The target was a bacterial universal stress protein.

Target sequence: MTKKILVAFDGSDHADRTLRRAAELAVAENAEMIILHAVVPHHLSDEEIAYAEERCGNEYRERMRHASRVRLPLEDMAEERPVRQYIEARDIFYRVLGEDILKRAETRAKELGVRTVKTELEFEHPAKAILDAARRKDVDMIVMGRKGHNRIAEFFLGSTAQHVIQHAERSVLMVA

Starting binder, an 80-residue minibinder: SRNRRFVRDFRRLMRELRRLNPRLARLIDNFADEDEDDLRILVWTNVHLIVEMALAQIKDPKVRRVLRKLKKLIEDFFGL

Modelled complex:
Amino acid sequence: MTKKILVAFDGSDHADRTLRRAAELAVAENAEMIILHAVVPHHLSDEEIAYAEERCGNEYRERMRHASRVRLPLEDMAEERPVRQYIEARDIFYRVLGEDILKRAETRAKELGVRTVKTELEFEHPAKAILDAARRKDVDMIVMGRKGHNRIAEFFLGSTAQHVIQHAERSVLMVA
Amino acid sequence: SRNRRFVRDFRRLMRELRRLNPRLARLIDNFADEDEDDLRILVWTNVHLIVEMALAQIKDPKVRRVLRKLKKLIEDFFGL
């Protein structure tokens, strides 16, 4: 008897299949769904910067004006303000992206008939975030994809999936 | 403990870095949080970023060697 389902969601096309499968189970069991997005912020690519300029609003743009990952002069390395402005802008980007990912997933789960949907955004290594959330929320099942974000051409379990399977103290459903 | 070893190794590399480039060492120190009971991945991802930025621009091979060791230490501990 499944009452709470944790769904790991990275926003990829595969994640949509994962969410659909979790929603089918949640509807059938009348279970609560918790959708988790976990990411470790990294240095922004040029593509990510271009995306963020359009999506992240005035605070992001102001902070990037005072700092630039490509324009930060290292001869001024004792000056932490430009570095701190970049880090804060990067963190805004990951929050905006993560909230958008989770909002779309929440909407999709509700369209699929799930009555109780909650979302969580964690800035943490995905495997750790999944295991910690599952324990903290005392979920009955973890639902996740077989492969990580943007992985193709492999038939192996991703490192996140392997770690979760090895350490989960509850049922894990892997979606192909 | 694994955390205590990380902090010890980080401090050792930072002592070496302070001798070679005190300005860069001060920058890293402003972002690091050495509380072995609360080694947060976000904090150390920021330190990792600074180390990568420094490696992209600094030419001194002695400084670069210390920075590569710092990079590896953080990556190994946090799985980056």
């Amino acid at each position: 008897m499944t009452k709470k389902i944790l769904v790991a969601f990275d926003g990829s096309d595969h994640a949509d299949r994962t969410l659909r499968r979790a929603a089918e189970l949640a509807v059938a069991e009348n279970a609560e769904m918790i959708i988790l997005h976990a990411v470790v912020p990294h240095h922004l690519s040029d593509e990510e910067i271009a995306y963020a300029e359009e999506r992240c609003g005035n605070e992001y743009r102001e902070r990037m004006r005072h700092a630039s990952r490509v324009r930060l002069p290292l001869e001024d390395m004792a000056e932490e303000r430009p570095v701190r402005q970049y880090i804060e802008a990067r963190d805004i980007f990951y929050r905006v992206l993560g909230e958008d990912i989770l909002k779309r997933a929440e909407t999709r789960a509700k369209e699929l008939g799930v009555r109780t949907v909650k979302t969580e955004l964690e800035f943490e290594h995905p495997a750790k975030a999944i295991l910690d959330a599952a324990r903290r929320k005392d979920v009955d099942m973890i639902v996740m994809g077989r492969k990580g974000h943007n992985r193709i051409a492999e038939f192996f379990l991703g490192s996140t999936a392997q770690h979760v399977i090895q350490h989960a103290e509850r049922s894990v459903l892997m979606v192909a | 403990s694994r955390n205590r070893r990380f902090v010890r190794d980080f401090r050792r590399l930072m002592r070496e870095l302070r001798r070679l480039n005190p300005r860069l060492a001060r920058l890293i120190d402003n972002f690091a949080d050495e509380d072995e009971d609360d080694l947060r991945i976000l904090v150390w991802t920021n330190v990792h970023l600074i180390v990568e930025m420094a490696l992209a621009q600094i030419k001194d091979p002695k400084v670069r060697r210390v920075l590569r060791k710092l990079k590896k230490l953080i990556e190994d501990f946090f799985g980056l």

Nothing was measured in the laboratory: all structures and effects on binding are computed predictions.

Trial 1 introduced N30Q/F31L/I58L/G79A, and the modelled interface deteriorated. In the binder's second helix, Phe31 had lain against target Glu80, Val83, Arg84 and Ile87, whereas the smaller leucine reached only Ile87. Binder Gln30 gained a backbone-mediated hydrogen bond with target Arg84 but lost the one asparagine had made to Glu80. The loop replacements at 58 and 79 made little or no contact, so the losses at 30 and 31 were the likelier causes. The starting design remained the incumbent.

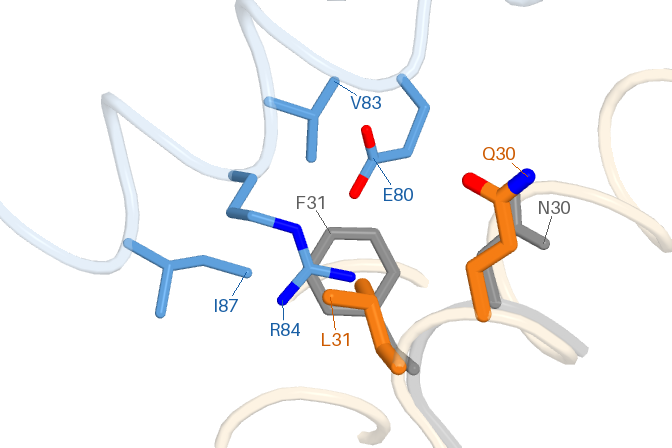
F31L and N30Q beside target Glu80, Val83, Arg84 and Ile87, with old side chains gray, new ones orange and target residues blue. Each close-up shows one of several predicted models, with close polar atoms joined by dashes; the text follows the consensus of the predictions, so the two can differ.

With R23Q/I41V/L49W/I58V in trial 2, the modelled interface deteriorated relative to the incumbent. Tryptophan at 49, in the binder's third helix, kept leucine's contacts with target His43, Tyr86 and Ile87, reached Leu72 and hydrogen-bonded to His43. Binder Val41, however, lost touch with target Val40, while Gln23 stayed against Ala78. The added contacts did not make a better design, and the set was discarded.

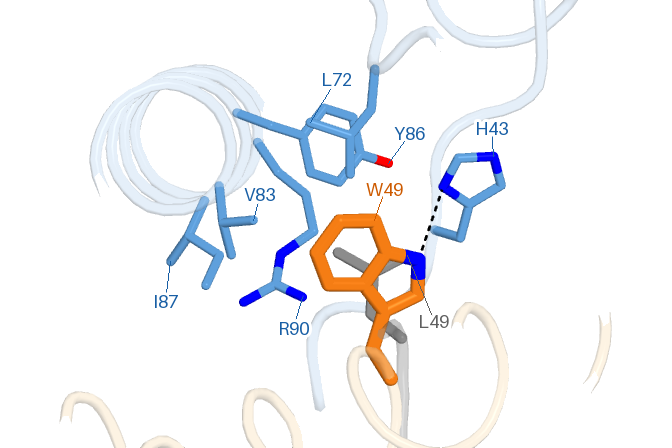
L49W among target His43, Leu72, Tyr86 and Ile87.

Trial 3 combined R23F/R26Q/I41V/I50Y. The modelled interface deteriorated sharply, and the binder could no longer be placed reliably. Binder Ile50 had rested against target Val83, a nonpolar contact that a long, hydroxyl-bearing tyrosine might have crowded. Without a dependable structure, that explanation could not be separated from effects of the other replacements.

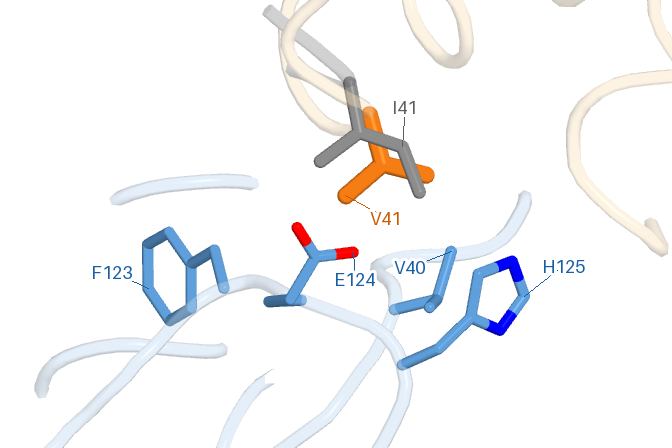
I41V near target Val40, Glu124 and His125.

In trial 4, L27F/L42M caused the modelled interface to deteriorate. Binder Phe27 retained leucine's contacts with target Met77 and Glu80 and extended to Val83. Binder Met42 likewise retained target Pro41 and Phe123 and added Asp91. Bringing a nonpolar chain near a carboxylate can carry a desolvation cost, but the contacts alone did not explain the result.

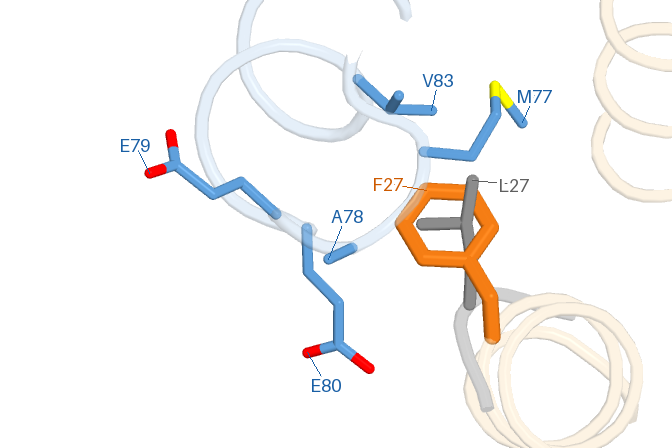
L27F beside target Met77, Glu80 and Val83.

Trial 5 tested L27W/N46W/Q57I/F78R, and the modelled interface deteriorated severely. No trustworthy binding arrangement emerged. In the incumbent, binder Asn46 hydrogen-bonded to target Arg90, and binder Gln57 to the backbone of target Leu74. Isoleucine has no side-chain group for such bonding, and tryptophan lacks asparagine's acceptor oxygen, so lost polar pairing may have compounded the added bulk at 27 and 46.

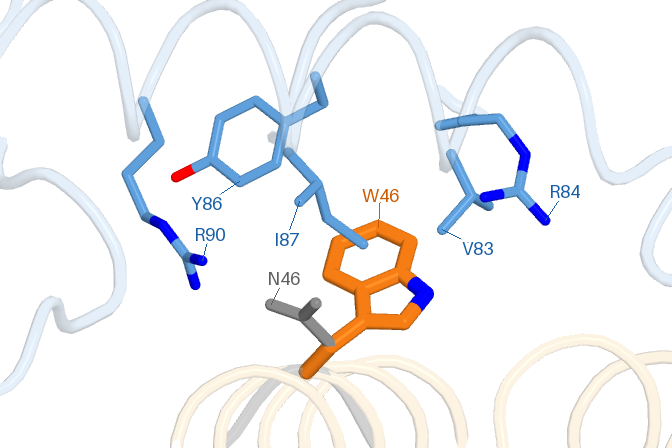
N46W, laid onto the earlier design's pose, near target Ile87 and Arg90.

The replacements in trial 6 were F31Y/I41S/L42W/Q57N. The modelled interface deteriorated greatly, leaving the binder's position uncertain. Binder Ile41 had contacted target Val40, Glu124 and His125, while neighbouring Leu42 met Pro41 and Phe123. Serine offered these loop and strand residues little nonpolar surface, and tryptophan demanded much more room. Either could have mattered, as could the hydroxyl added at 31.

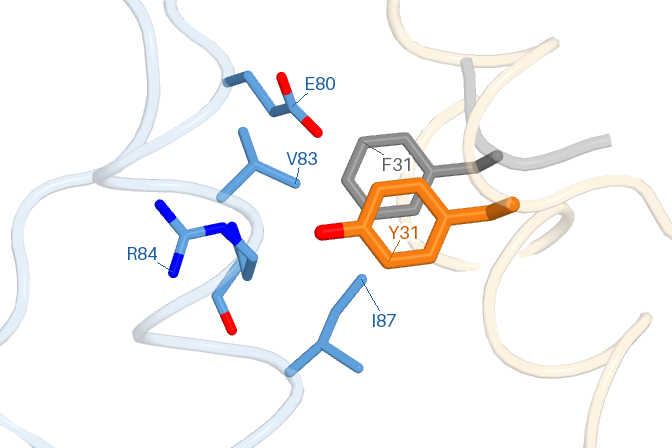
F31Y beside target Glu80, Val83, Arg84 and Ile87.

Trial 7 paired R23Q/L24Y, and the modelled interface improved. Leu24, in the binder's second helix, had only grazed target Met77; tyrosine lay against both Met77 and Ala78. A broad ring plausibly covered these nonpolar loop residues better, although its effect was not isolated from that of Gln23, which kept arginine's contact with Ala78. Binder Leu27 also shifted from target Met77 to Ala78, and binder Thr45 gained contact with target Val40. This design became the incumbent.

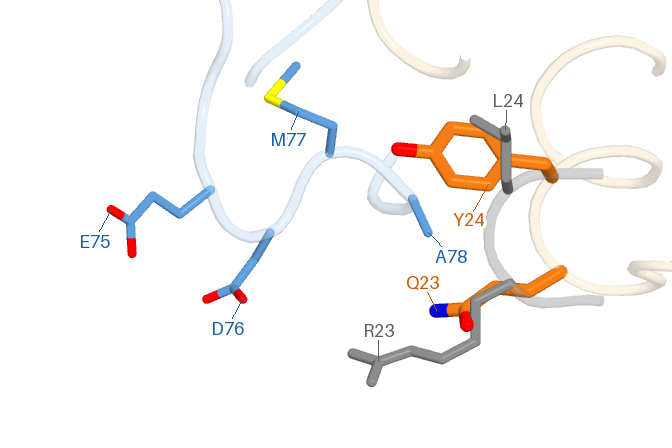
R23Q and L24Y beside target Met77 and Ala78.

Trial 8 applied I41V/L42F/T45V/N46Q to the binder's third helix. The modelled interface deteriorated markedly, with no credible placement of the binder. A ring at 42 might have crowded target Pro41 and Phe123, and lengthening the amide at 46 might have spoiled its alignment with target Arg90. Hydrogen bonds depend on geometry as well as on chemical type.

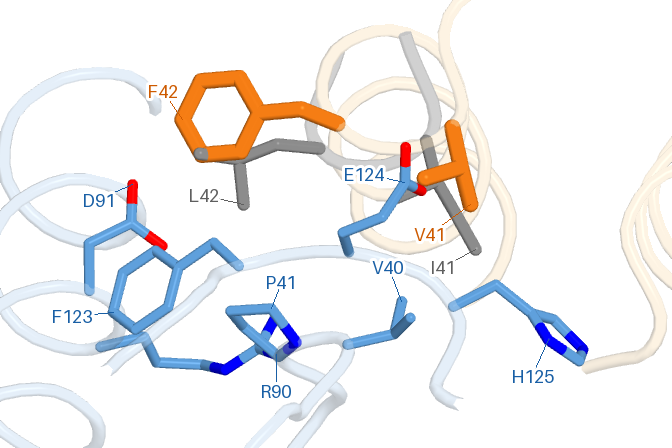
L42F and I41V near target Val40, Pro41, Phe123 and His125.

Under Q23G/M53L in trial 9, the modelled interface deteriorated. Binder Met53 had spanned target Leu72, Met77 and Val83, but the shorter, branched leucine touched only Leu72. Glycine at 23 scarcely reached target Ala78, and binder Thr45 lost contact with target Val40. Reduced nonpolar coverage was a reasonable explanation, perhaps aggravated by glycine's tendency to destabilize helices.

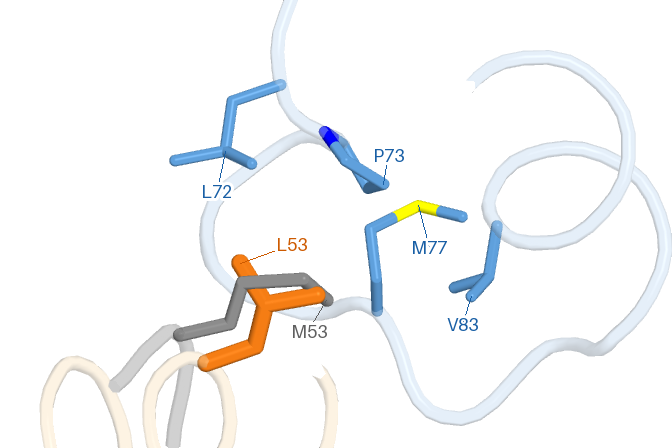
M53L near target Leu72, Met77 and Val83.

For trial 10, the replacements were N30I/I41V/L49H/L80N, and the modelled interface deteriorated substantially. The complex could not be modelled with confidence. Isoleucine removed the amide through which binder Asn30 had bonded to target Glu80. Histidine put a polar ring where binder Leu49 had nestled among target Leu72, Tyr86 and Ile87. Both changes seemed poorly matched to their surroundings.

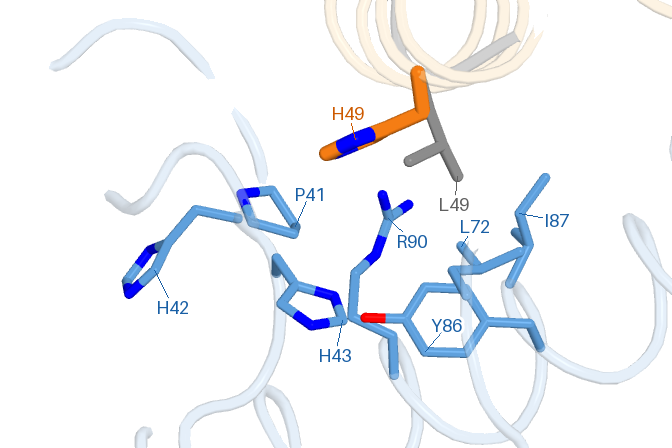
L49H, laid onto the earlier design's pose, among target Leu72, Tyr86 and Ile87.

Trial 11 made the replacements L27Y/L49F. The modelled interface deteriorated steeply, and the binder's orientation became unreliable. Binder Leu27 had fitted against target Ala78 and Glu80, and Leu49 against target Leu72, Tyr86 and Ile87. Aromatic residues at these positions had also accompanied setbacks in trials 2, 4 and 5, suggesting that leucine's shape suited both sites better.

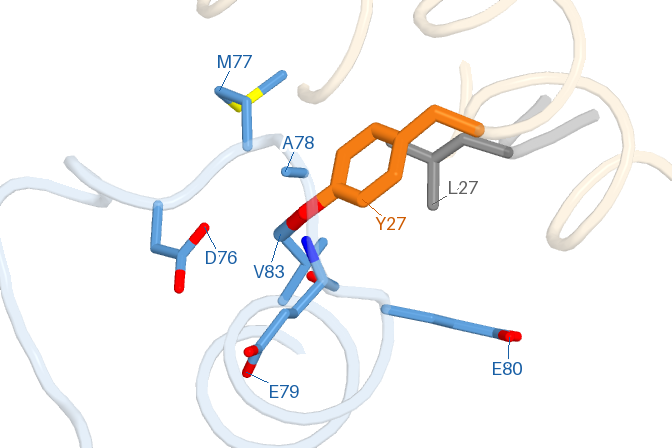
L27Y beside target Met77, Ala78 and Glu80.

With F31P/L49A/Q57R/F78D in trial 12, the modelled interface deteriorated drastically. No dependable complex was obtained. Proline removed the binder ring that had covered target Val83 and Ile87, and it cannot donate a helical backbone hydrogen bond. Alanine at 49 probably also left a gap beside target Leu72 and Tyr86, though neither effect was isolated.

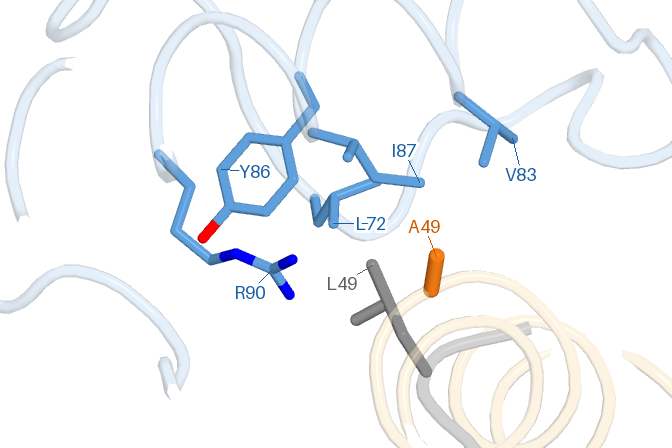
L49A, laid onto the earlier design's pose, near target Leu72, Tyr86 and Ile87.

Trial 13 introduced Y24V/N30K/F31W/G79T, and the modelled interface deteriorated by a wide margin. Binder Lys30 formed a salt bridge with target Glu80 in place of the earlier hydrogen bonding, and the binder backbone at 78 and 79 bonded to target His125. Against these gains, binder Val24 lost target Met77 and Ala78, Trp31 lost Glu80 and Val83, and Thr45 lost Val40. The new polar links apparently could not compensate for the lost packing.

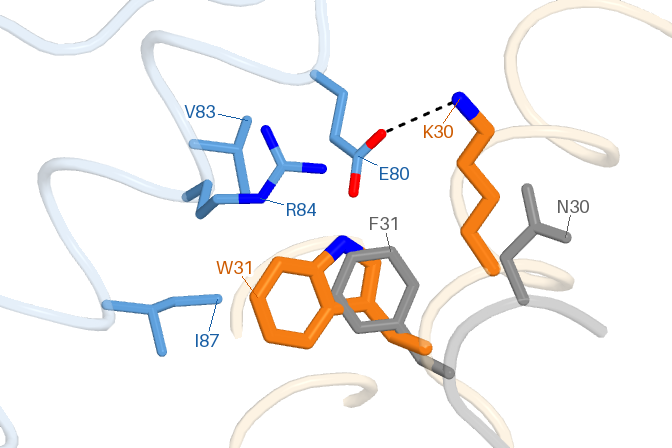
F31W and N30K beside target Glu80, Val83, Arg84 and Ile87.

Trial 14 combined Y24W/I41V/L42V/Q57S, and the modelled interface improved. Binder Trp24 kept target Met77 and Ala78 under a larger ring. Val41 preserved isoleucine's contacts, while Val42 retained target Phe123 but released Pro41. Binder Ser57 touched target Glu75 and hydrogen-bonded to its backbone, whereas glutamine had touched Met77 and bonded to the Leu74 backbone. The backbone of binder Phe78 also gained a hydrogen bond to target His125. Shorter side chains may have let the third helix settle more comfortably, but no single replacement could be credited. The whole set passed into the new incumbent.

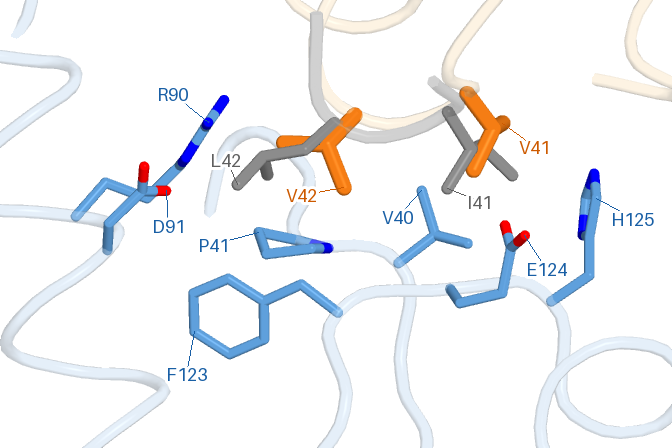
I41V and L42V near target Val40, Pro41, Phe123 and His125.

After Q23S/L27A/V41F/V42I in trial 15, the modelled interface deteriorated heavily. The binder had no well-defined placement. Its second helix lost side-chain volume facing target Ala78 and Glu80, while its third gained bulk facing Val40, Phe123 and His125. A gap at one site and crowding at the other could have unseated it.

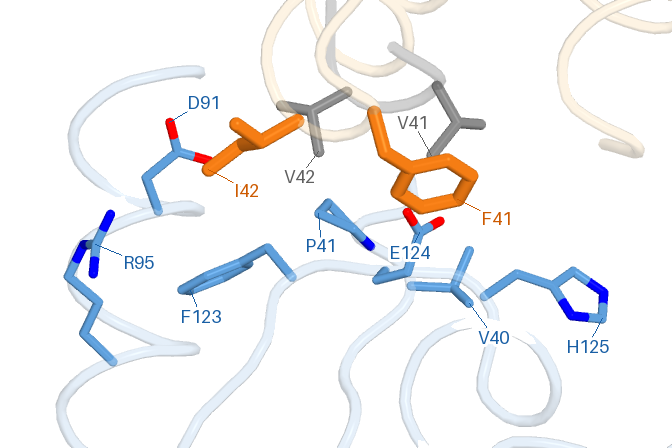
V41F and V42I near target Val40, Phe123, Glu124 and His125.

Trial 16 paired F31R/N46E. The modelled interface deteriorated sharply, and no reliable docking geometry remained. Glutamate might have been expected to pair with target Arg90, but both binder positions also bordered the nonpolar Ile87. Burying charges there could have been costly, as could placing arginine near target Arg84.

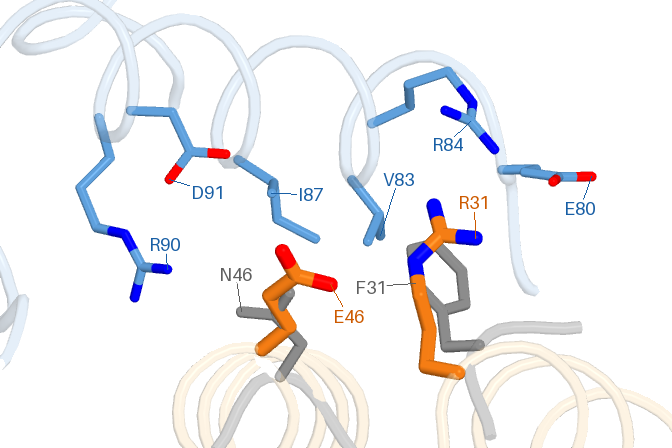
F31R and N46E near target Arg84, Ile87 and Arg90.

With W24M/A56K in trial 17, the modelled interface deteriorated greatly. Binder Met24 still touched target Met77 but no longer covered Ala78. Binder Ala56 had sat against target Glu75, yet lysine made no lasting target contact despite its complementary charge. The loss of close fit along this loop probably contributed.

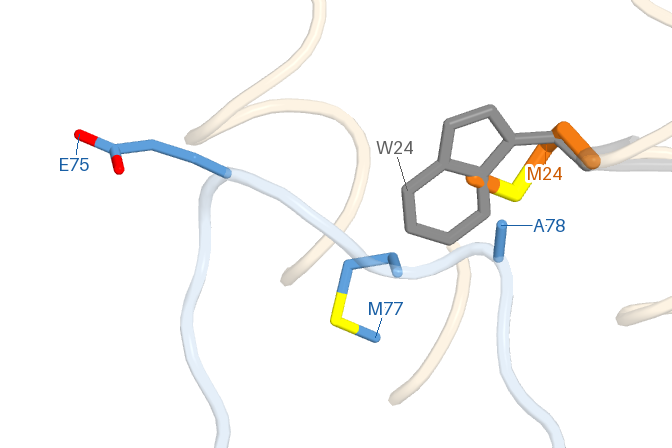
W24M near target Met77 and Ala78.

Trial 18 tested F31L/N46L/L49V/M53Q, and the modelled interface deteriorated severely. The binder's position could not be established. The replacements shrank binder residues 31 and 49, removed the hydrogen-bonding partner of target Arg90, and brought a polar amide to where methionine had met target Leu72 and Val83. Together they probably undermined the binder's hold on the target helix.

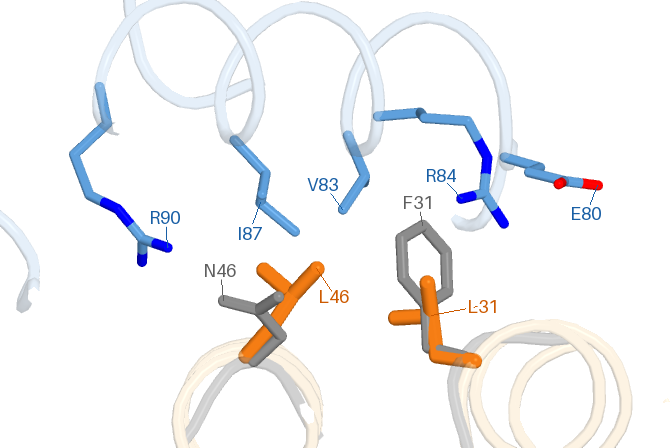
F31L and N46L, laid onto the earlier design's pose, near target Val83, Ile87 and Arg90.

The design from trial 14 was therefore the best overall. It carried R23Q/L24W/I41V/L42V/Q57S relative to the start, and its modelled interface was confidently placed and greatly improved.

Final sequence: SRNRRFVRDFRRLMRELRRLNPQWARLIDNFADEDEDDLRVVVWTNVHLIVEMALASIKDPKVRRVLRKLKKLIEDFFGL

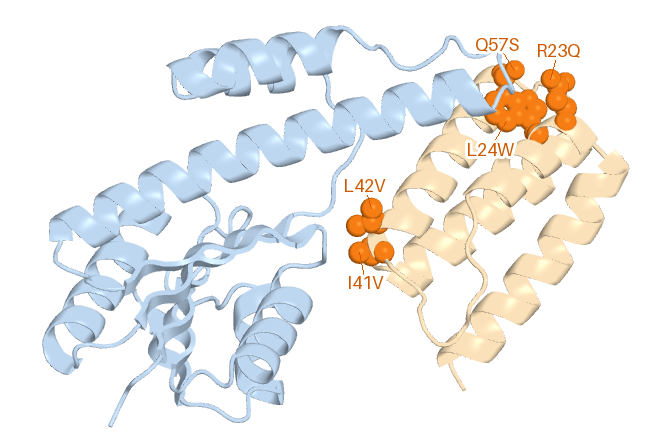
The final complex, with the target pale blue, the binder pale orange and side chains that differ from the start as orange spheres.

The predictions favored a closely fitted nonpolar core against the target helix bearing Val83, Tyr86 and Ile87, and against nearby Leu72. The binder supplied it with Phe31, Leu49, Ile50 and Met53, flanked by Leu27. Short, neutral amides at binder positions 30 and 46 provided hydrogen bonds to target Glu80 and Arg90. Along the target loop, the favored combination was a large aromatic residue at 24 over Met77 and Ala78, glutamine at 23, and small residues at 56 and 57 beside Glu75, with serine bonding to the backbone. Compact valines at binder positions 41 and 42 suited the patch formed by target Val40, Phe123, Glu124 and His125.

The predictions disfavored designs that replaced Phe31, put rings at binder positions 27, 41, 42 or 49, trimmed the core, or introduced charges merely because an opposite charge lay nearby. Since every trial combined replacements, these preferences described combinations more securely than individual residues.